The target is L-threonylcarbamoyladenylate synthase from a Marinimicrobia bacterium.

Target sequence: MIYPATDQYINLANDALENGEVIVYPTDTLYGFGVDATNTDAIHKLNRLKGRIQPLSIVLESVEHLHDFAEFGREIESQMNELFPGRYTALLPAKESDLSPFVQNGSPKIGVRIPDHFFPVKLVKLLGKPIITTSINRHGNDPLNDVTQVEIDFPNVDIFEDSNHSPSKGSTIIDFSSSPPIIVRDGDGPYPL

Starting minibinder sequence: MKTKSEARREFRERFREILEEFREDYEELREESGDGDDFELFDEAYDDFMEKFEKLEREYERQ

All structures and binding outcomes described here are computational predictions, and none comes from an experiment.

The first variant makes the substitutions R16K/Y26F/F42R/D47G in the binder. On its first helix, R16 lies against the target's G106 and hydrogen-bonds to that residue's backbone, while Y26 has no consistent contact. On its second helix, F42 rests on the target's N47, R48, G51 and R52, and D47 forms a salt bridge with R48. The combination is predicted to impair binding severely, and no reliable pose emerges. Placing a positive charge beside the target's arginines while removing a negative one is a plausible cause, though no single substitution can be blamed. The starting design remains the running best.

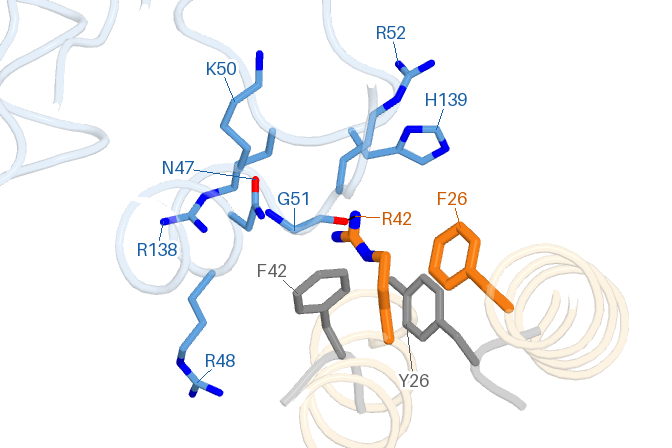
F42R and Y26F with target residues including N47, R48, G51 and R52; in the close-ups, old side chains are gray, new ones orange and target residues blue. The close-ups each come from a single predicted structure, whose polar contacts are dashed; the discussion ignores those that don't recur across predictions.

F42L changes only the binder ring that covers the target's N47, R48, G51 and R52. Predicted affinity is much lower, and the binder cannot be placed with confidence. Leucine is also hydrophobic, so the inference is that shape matters here. Glycine leaves the target's backbone exposed, and a flat ring can lie across such a surface more closely than a short, branched side chain.

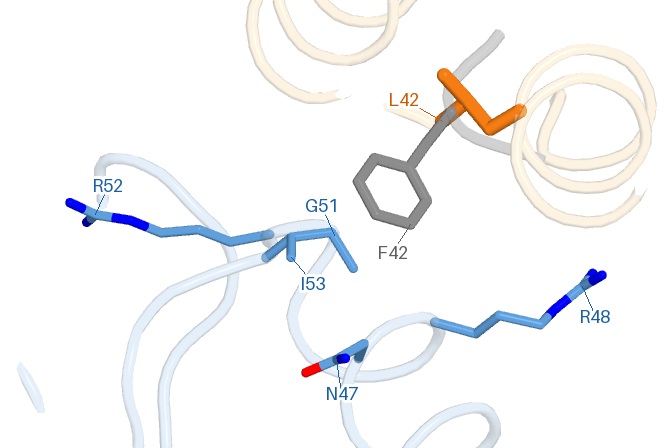
F42L beside the target's N47, R48, G51, R52 and I53.

Next comes R8K/F15Y/F22L/F39H. In the running best, R8 pairs with the target's E96, F15 sits against F102, N105 and G106, F22 touches I53, and F39 leans on R138. The modelled interface deteriorates. K8 keeps the salt bridge and L22 still reaches I53, while Y15 gains a hydrogen bond to N105 but leaves G106. H39 only grazes R48 and R138, and the binder's F53 loses the target's P101. The new hydrogen bond apparently does not make up for looser packing across the set.

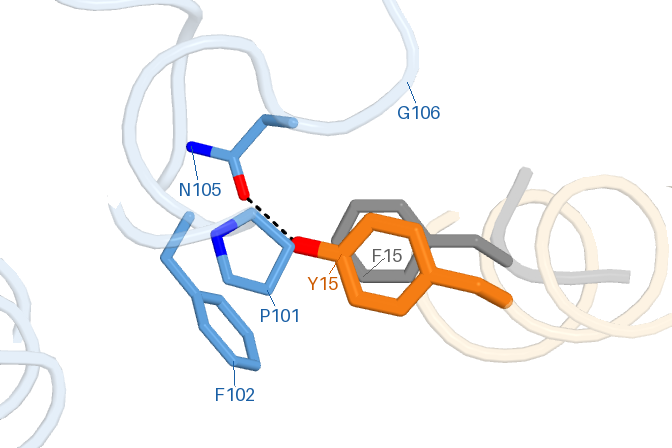
F15Y with the target's P101, F102, N105 and G106.

Y26Q/F39I/F42W/D43S alters the binder's Y26, which has no steady partner, along with F39 on the target's R138, F42 on the patch around G51, and D43, which is salt-bridged to R48. This set is predicted to be damaging. W42 covers the same patch as phenylalanine and adds a hydrogen bond to the backbone of G51, but I39 and S43 hardly reach the target, and Q26 makes no lasting contact. The binder's R16 also stops packing against G106, and its Y46 against I53. Position 42 seems able to hold a larger ring, although its effect cannot be separated from these losses.

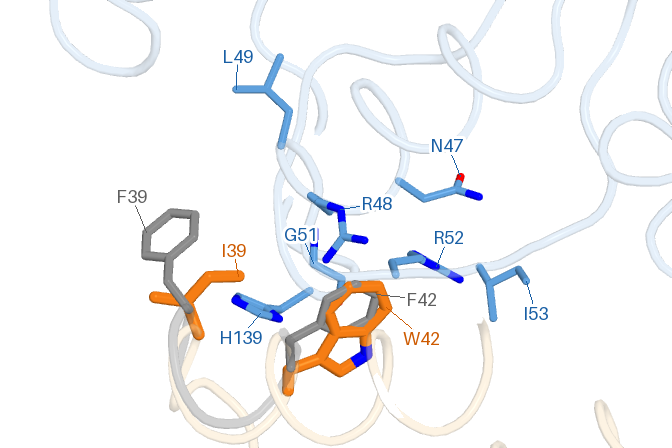
F42W and F39I near the target's N47, R48, G51, R52 and H139.

In R8W/F15Y/R23K/F53K, the binder residues replaced are R8, the partner of the target's E96; F15, against F102, N105 and G106; R23, which just brushes I53; and F53, against P101 and F102. Predicted affinity is far lower, with no dependable pose. Tryptophan cannot form the salt bridge, and lysine brings a charge to a nonpolar patch. Either could contribute, but this variant does not distinguish them from the other substitutions.

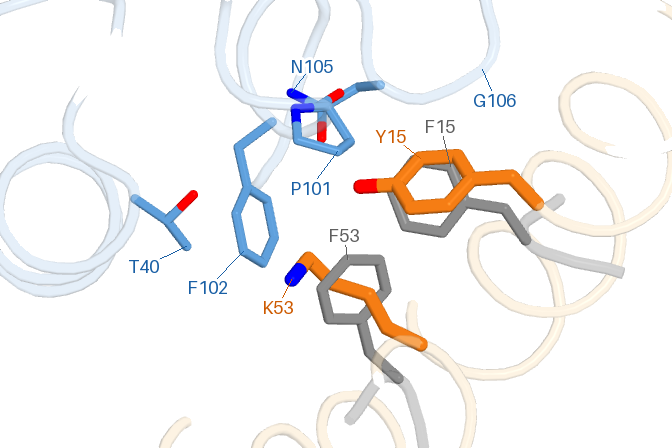
F15Y and F53K with the target's T40, P101, F102, N105 and G106.

F42D puts an acid in place of the binder ring lying on the target's N47, R48, G51 and R52. The modelled interface deteriorates sharply, leaving no trustworthy pose. Nearby arginines might seem to invite a negative charge, but aspartate is short and costly to strip of water, and it probably cannot replace the broad contact of the ring.

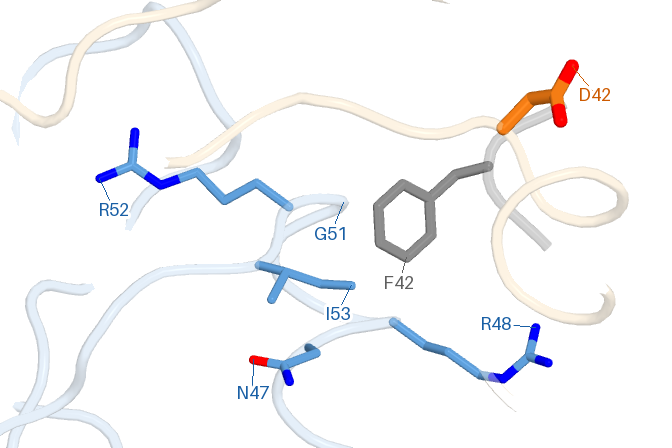
F42D next to the target's N47, R48, G51, R52 and I53.

F22Y adds a hydroxyl to the first-helix ring that touches the target's I53. The substitution is predicted to impair binding, and the binder's placement becomes uncertain. One possibility is that the hydroxyl is crowded or lacks a polar partner beside the isoleucine, though there are no dependable contacts to confirm this.

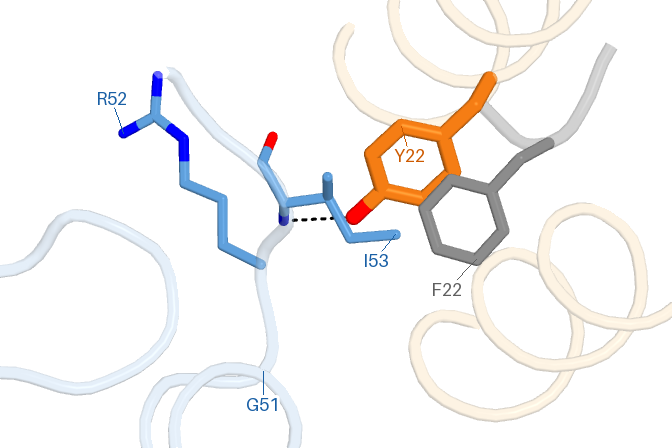
F22Y alongside the target's G51, R52 and I53.

On the binder's second helix, F49L replaces a residue that touches both I53 and F102 of the target. This is predicted to be highly damaging, and no convincing pose is found. Leucine branches close to the backbone and has a shorter reach than phenylalanine, so it may fit poorly in the space between these hydrophobic residues.

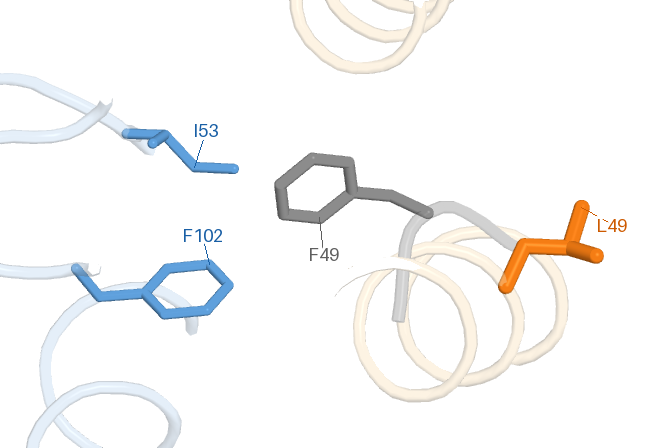
F49L, laid onto the earlier design's pose, with the target's I53 and F102.

R16V tests the binder arginine that lies against the target's G106 and hydrogen-bonds to its backbone. Predicted affinity is much lower, and the complex has no well-defined arrangement. Valine offers no polar group to this loop, and its branching at the beta carbon is unfavorable in a helix. Either may matter, so the result does not show that arginine itself is required.

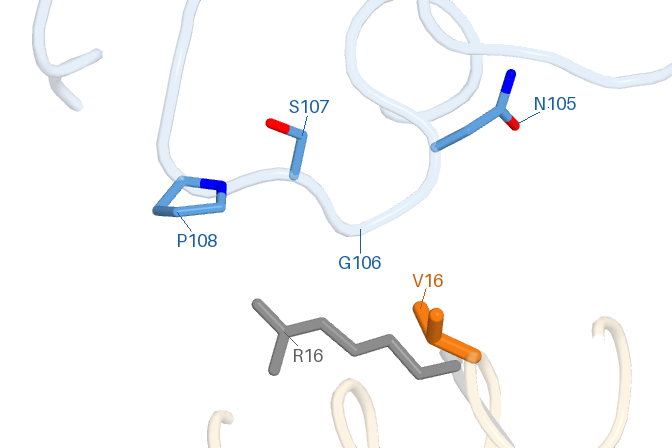
R16V, laid onto the earlier design's pose, beside the target's N105, G106, S107 and P108.

The variant F15L/R16Q/F22M/D43S changes the binder's F15 and R16, both at the target's G106 loop, together with F22 on I53 and D43, paired with R48. The modelled interface deteriorates and the pose is unreliable. Losing aromatic surface and a salt bridge together could account for this, but the individual costs are unknown.

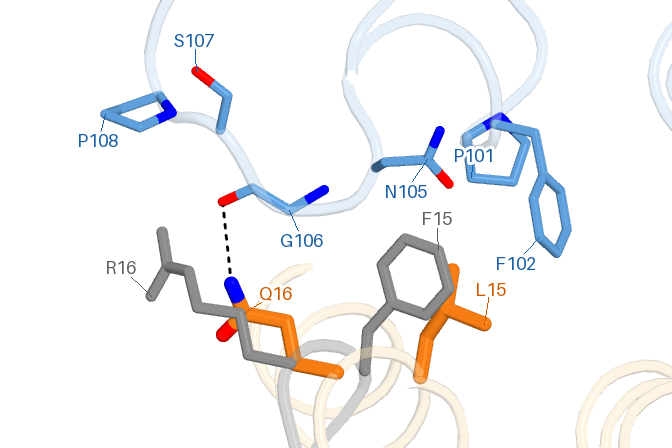
F15L and R16Q near the target's P101, F102, N105 and G106.

F53L shrinks the binder side chain that rests on the target's P101 and F102. It is predicted to impair binding, again without a secure pose. Aromatic rings pack well against both proline and phenylalanine, and leucine probably covers the pair less fully. The running best is still the starting design.

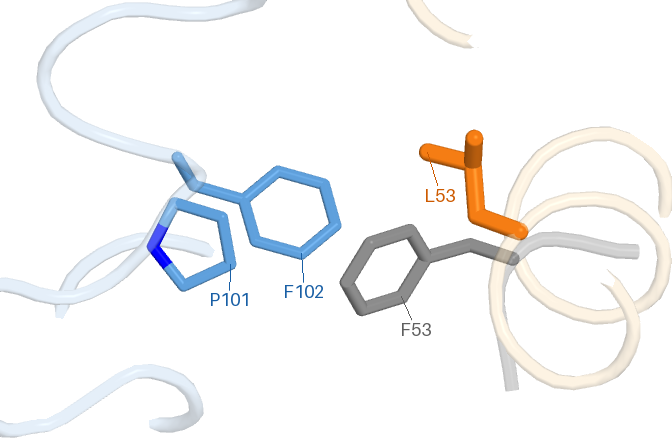
F53L facing the target's P101 and F102.

M50V shortens a second-helix residue that lies against the target's H44. The modelled interface improves, and this variant becomes the running best. V50 makes only light contact with H44, while the binder's R12, on the other helix, now touches G106. The smaller side chain may let the binder settle differently, although the local contacts alone do not explain the gain.

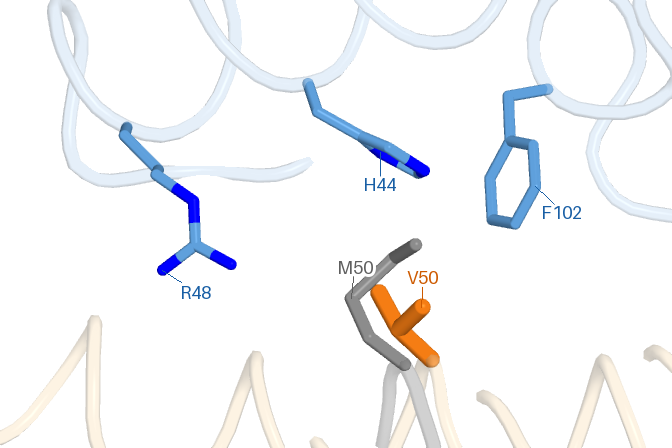
M50V with the target's H44, R48 and F102.

With V50 in place, D43L replaces the binder aspartate that forms a salt bridge with the target's R48. The substitution is predicted to be strongly advantageous and joins the running best. L43 packs against R48, and the wider interface shifts: the binder's F11 gains P101, R12 forms a salt bridge with E96, and F42 reaches I53. Meanwhile R12 and R16 stop packing on G106, and L19 leaves I53. Arginine has a nonpolar stem beneath its charged tip, and covering that stem is probably worth more here than an exposed ion pair, especially as the binder's D47 can supply the charge.

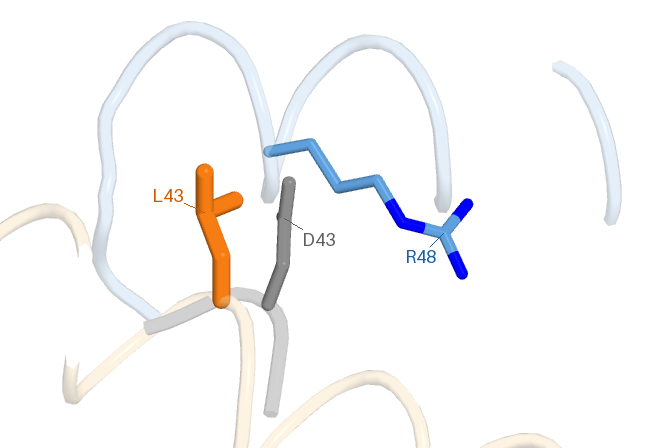
D43L against the target's R48.

F53Y adds a hydroxyl to the binder ring that, in the running best, contacts the target's T40, P101 and F102. The substitution is predicted to be tolerated, with essentially no change, and is not kept. Y53 holds the same contacts, although the binder's Y46 loses I53. Together with F53L, this suggests that the ring does the work and the hydroxyl adds little.

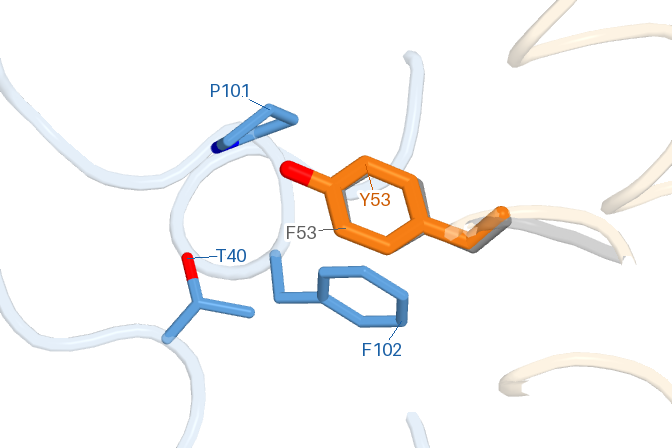
F53Y with the target's T40, P101 and F102.

F42E returns to the binder's position 42, where phenylalanine now covers the target's N47, G51, R52 and I53. Predicted affinity is far lower, and no credible pose results. Glutamate reaches farther than aspartate, yet it too lacks a flat nonpolar face, which seems to matter more here than a charge complementary to the arginines.

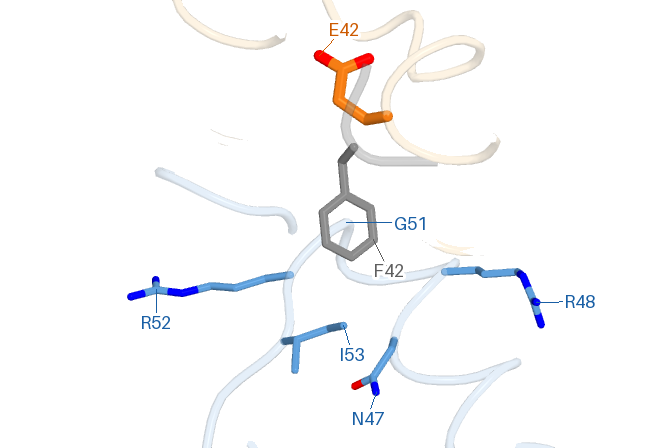
F42E beside the target's N47, R48, G51, R52 and I53.

F15M/F39I/F42M/Y46L exchanges aromatic binder residues for nonaromatic, hydrophobic ones. F15 touches the target's P101, F102 and N105, F39 touches G51, and F42 lies over the patch around G51. Y46 hydrogen-bonds to H44 and N47 and also packs against them and against R48, I53 and F102. The set is predicted to be severely damaging, and the binder has no clear placement. Hydrophobicity alone seems unable to replace these rings and the tyrosine's hydrogen bonds, though the loss cannot be assigned to one position.

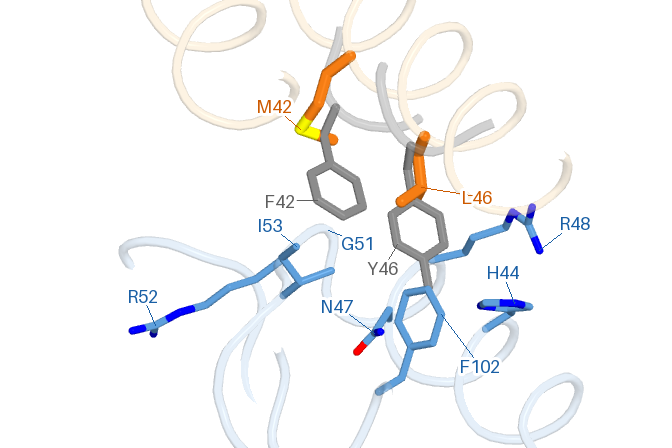
Y46L and F42M, laid onto the earlier design's pose, with target residues including H44, N47, R48, G51, I53 and F102.

R16N replaces the binder arginine whose remaining contact is its hydrogen bond to the backbone of the target's G106. Predicted affinity is about the same, and the running best keeps R16. N16 barely reaches G106, and the binder's F11 loses P101. The hydrogen bond therefore looks dispensable in this design. The contrast with R16V may reflect a preference for a polar side chain, or the extra support from L43 and V50, which that variant lacked.

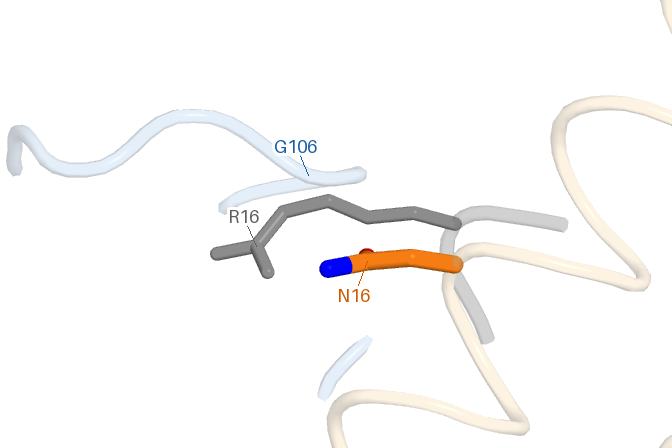
R16N near the target's G106.

In R12K/D38P/F49M/E59D, the binder's R12 starts out paired with the target's E96, D38 skims H139, F49 touches I53 and F102, and E59 has no stable contact. The combination is predicted to improve binding and becomes the running best. K12 keeps the salt bridge, M49 touches F102 but no longer I53, and neither P38 nor D59 engages the target steadily. The binder's F42 also loses I53, and its Y46 loses F102, so the contacts do not explain the improvement. Flexible methionine may fit where leucine did not, and proline may steady the start of the second helix, but neither is tested alone.

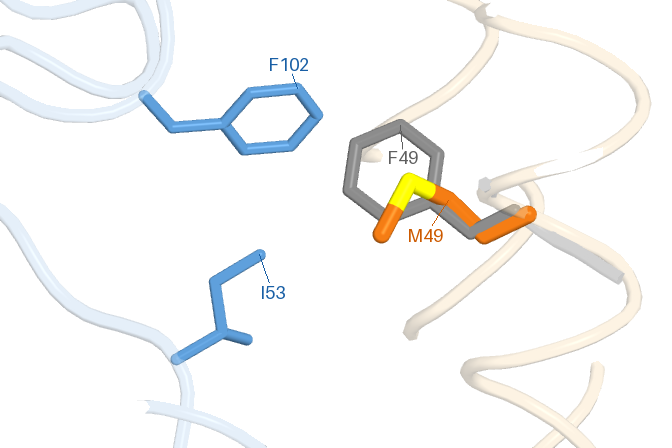
F49M with the target's I53 and F102.

This variant is the best design overall. It carries R12K/D38P/D43L/F49M/M50V/E59D, has a confidently modelled interface, and is predicted to bind much more strongly than the starting design.

Final sequence: MKTKSEARREFKERFREILEEFREDYEELREESGDGDPFELFLEAYDDMVEKFEKLERDYERQ

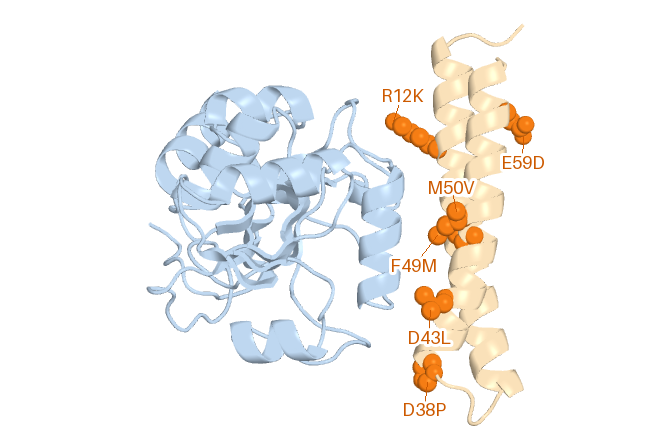
The whole final complex, with the target in pale blue, the binder in pale orange and the side chains that differ from the start as orange spheres.

For this target, the predictions favor a binder that lays aromatic and nonpolar side chains over two areas, the stretch from H44 to I53 and the P101 and F102 pair. On the first, the binder's position 42 needs a flat ring over G51, F22 meets I53, and a leucine at 43 against R48 brings the largest predicted gain. Valine is preferred to methionine at 50. The binder's Y46 hydrogen-bonds to H44 and N47, and F39 reaches G51, R138 and H139, though neither is tested alone.

On the second area, the predictions favor phenylalanine or tyrosine at binder position 53, accompanied by F11, F15 and either methionine or phenylalanine at 49. Charged residues complete the interface, with the binder's R8 and K12 paired with the target's E96, and its D47 with R48. Position 16 accepts arginine or asparagine. The binder's E54 sits close to the like-charged D41 of the target, a possible liability that remains untested.

The predictions argue against acids or leucine at binder position 42, leucine at 49 or 53, tyrosine at 22 and valine at 16. They also caution against assuming that a target arginine needs an acid opposite it, since at positions 42 and 43 nonpolar packing is favored over charge.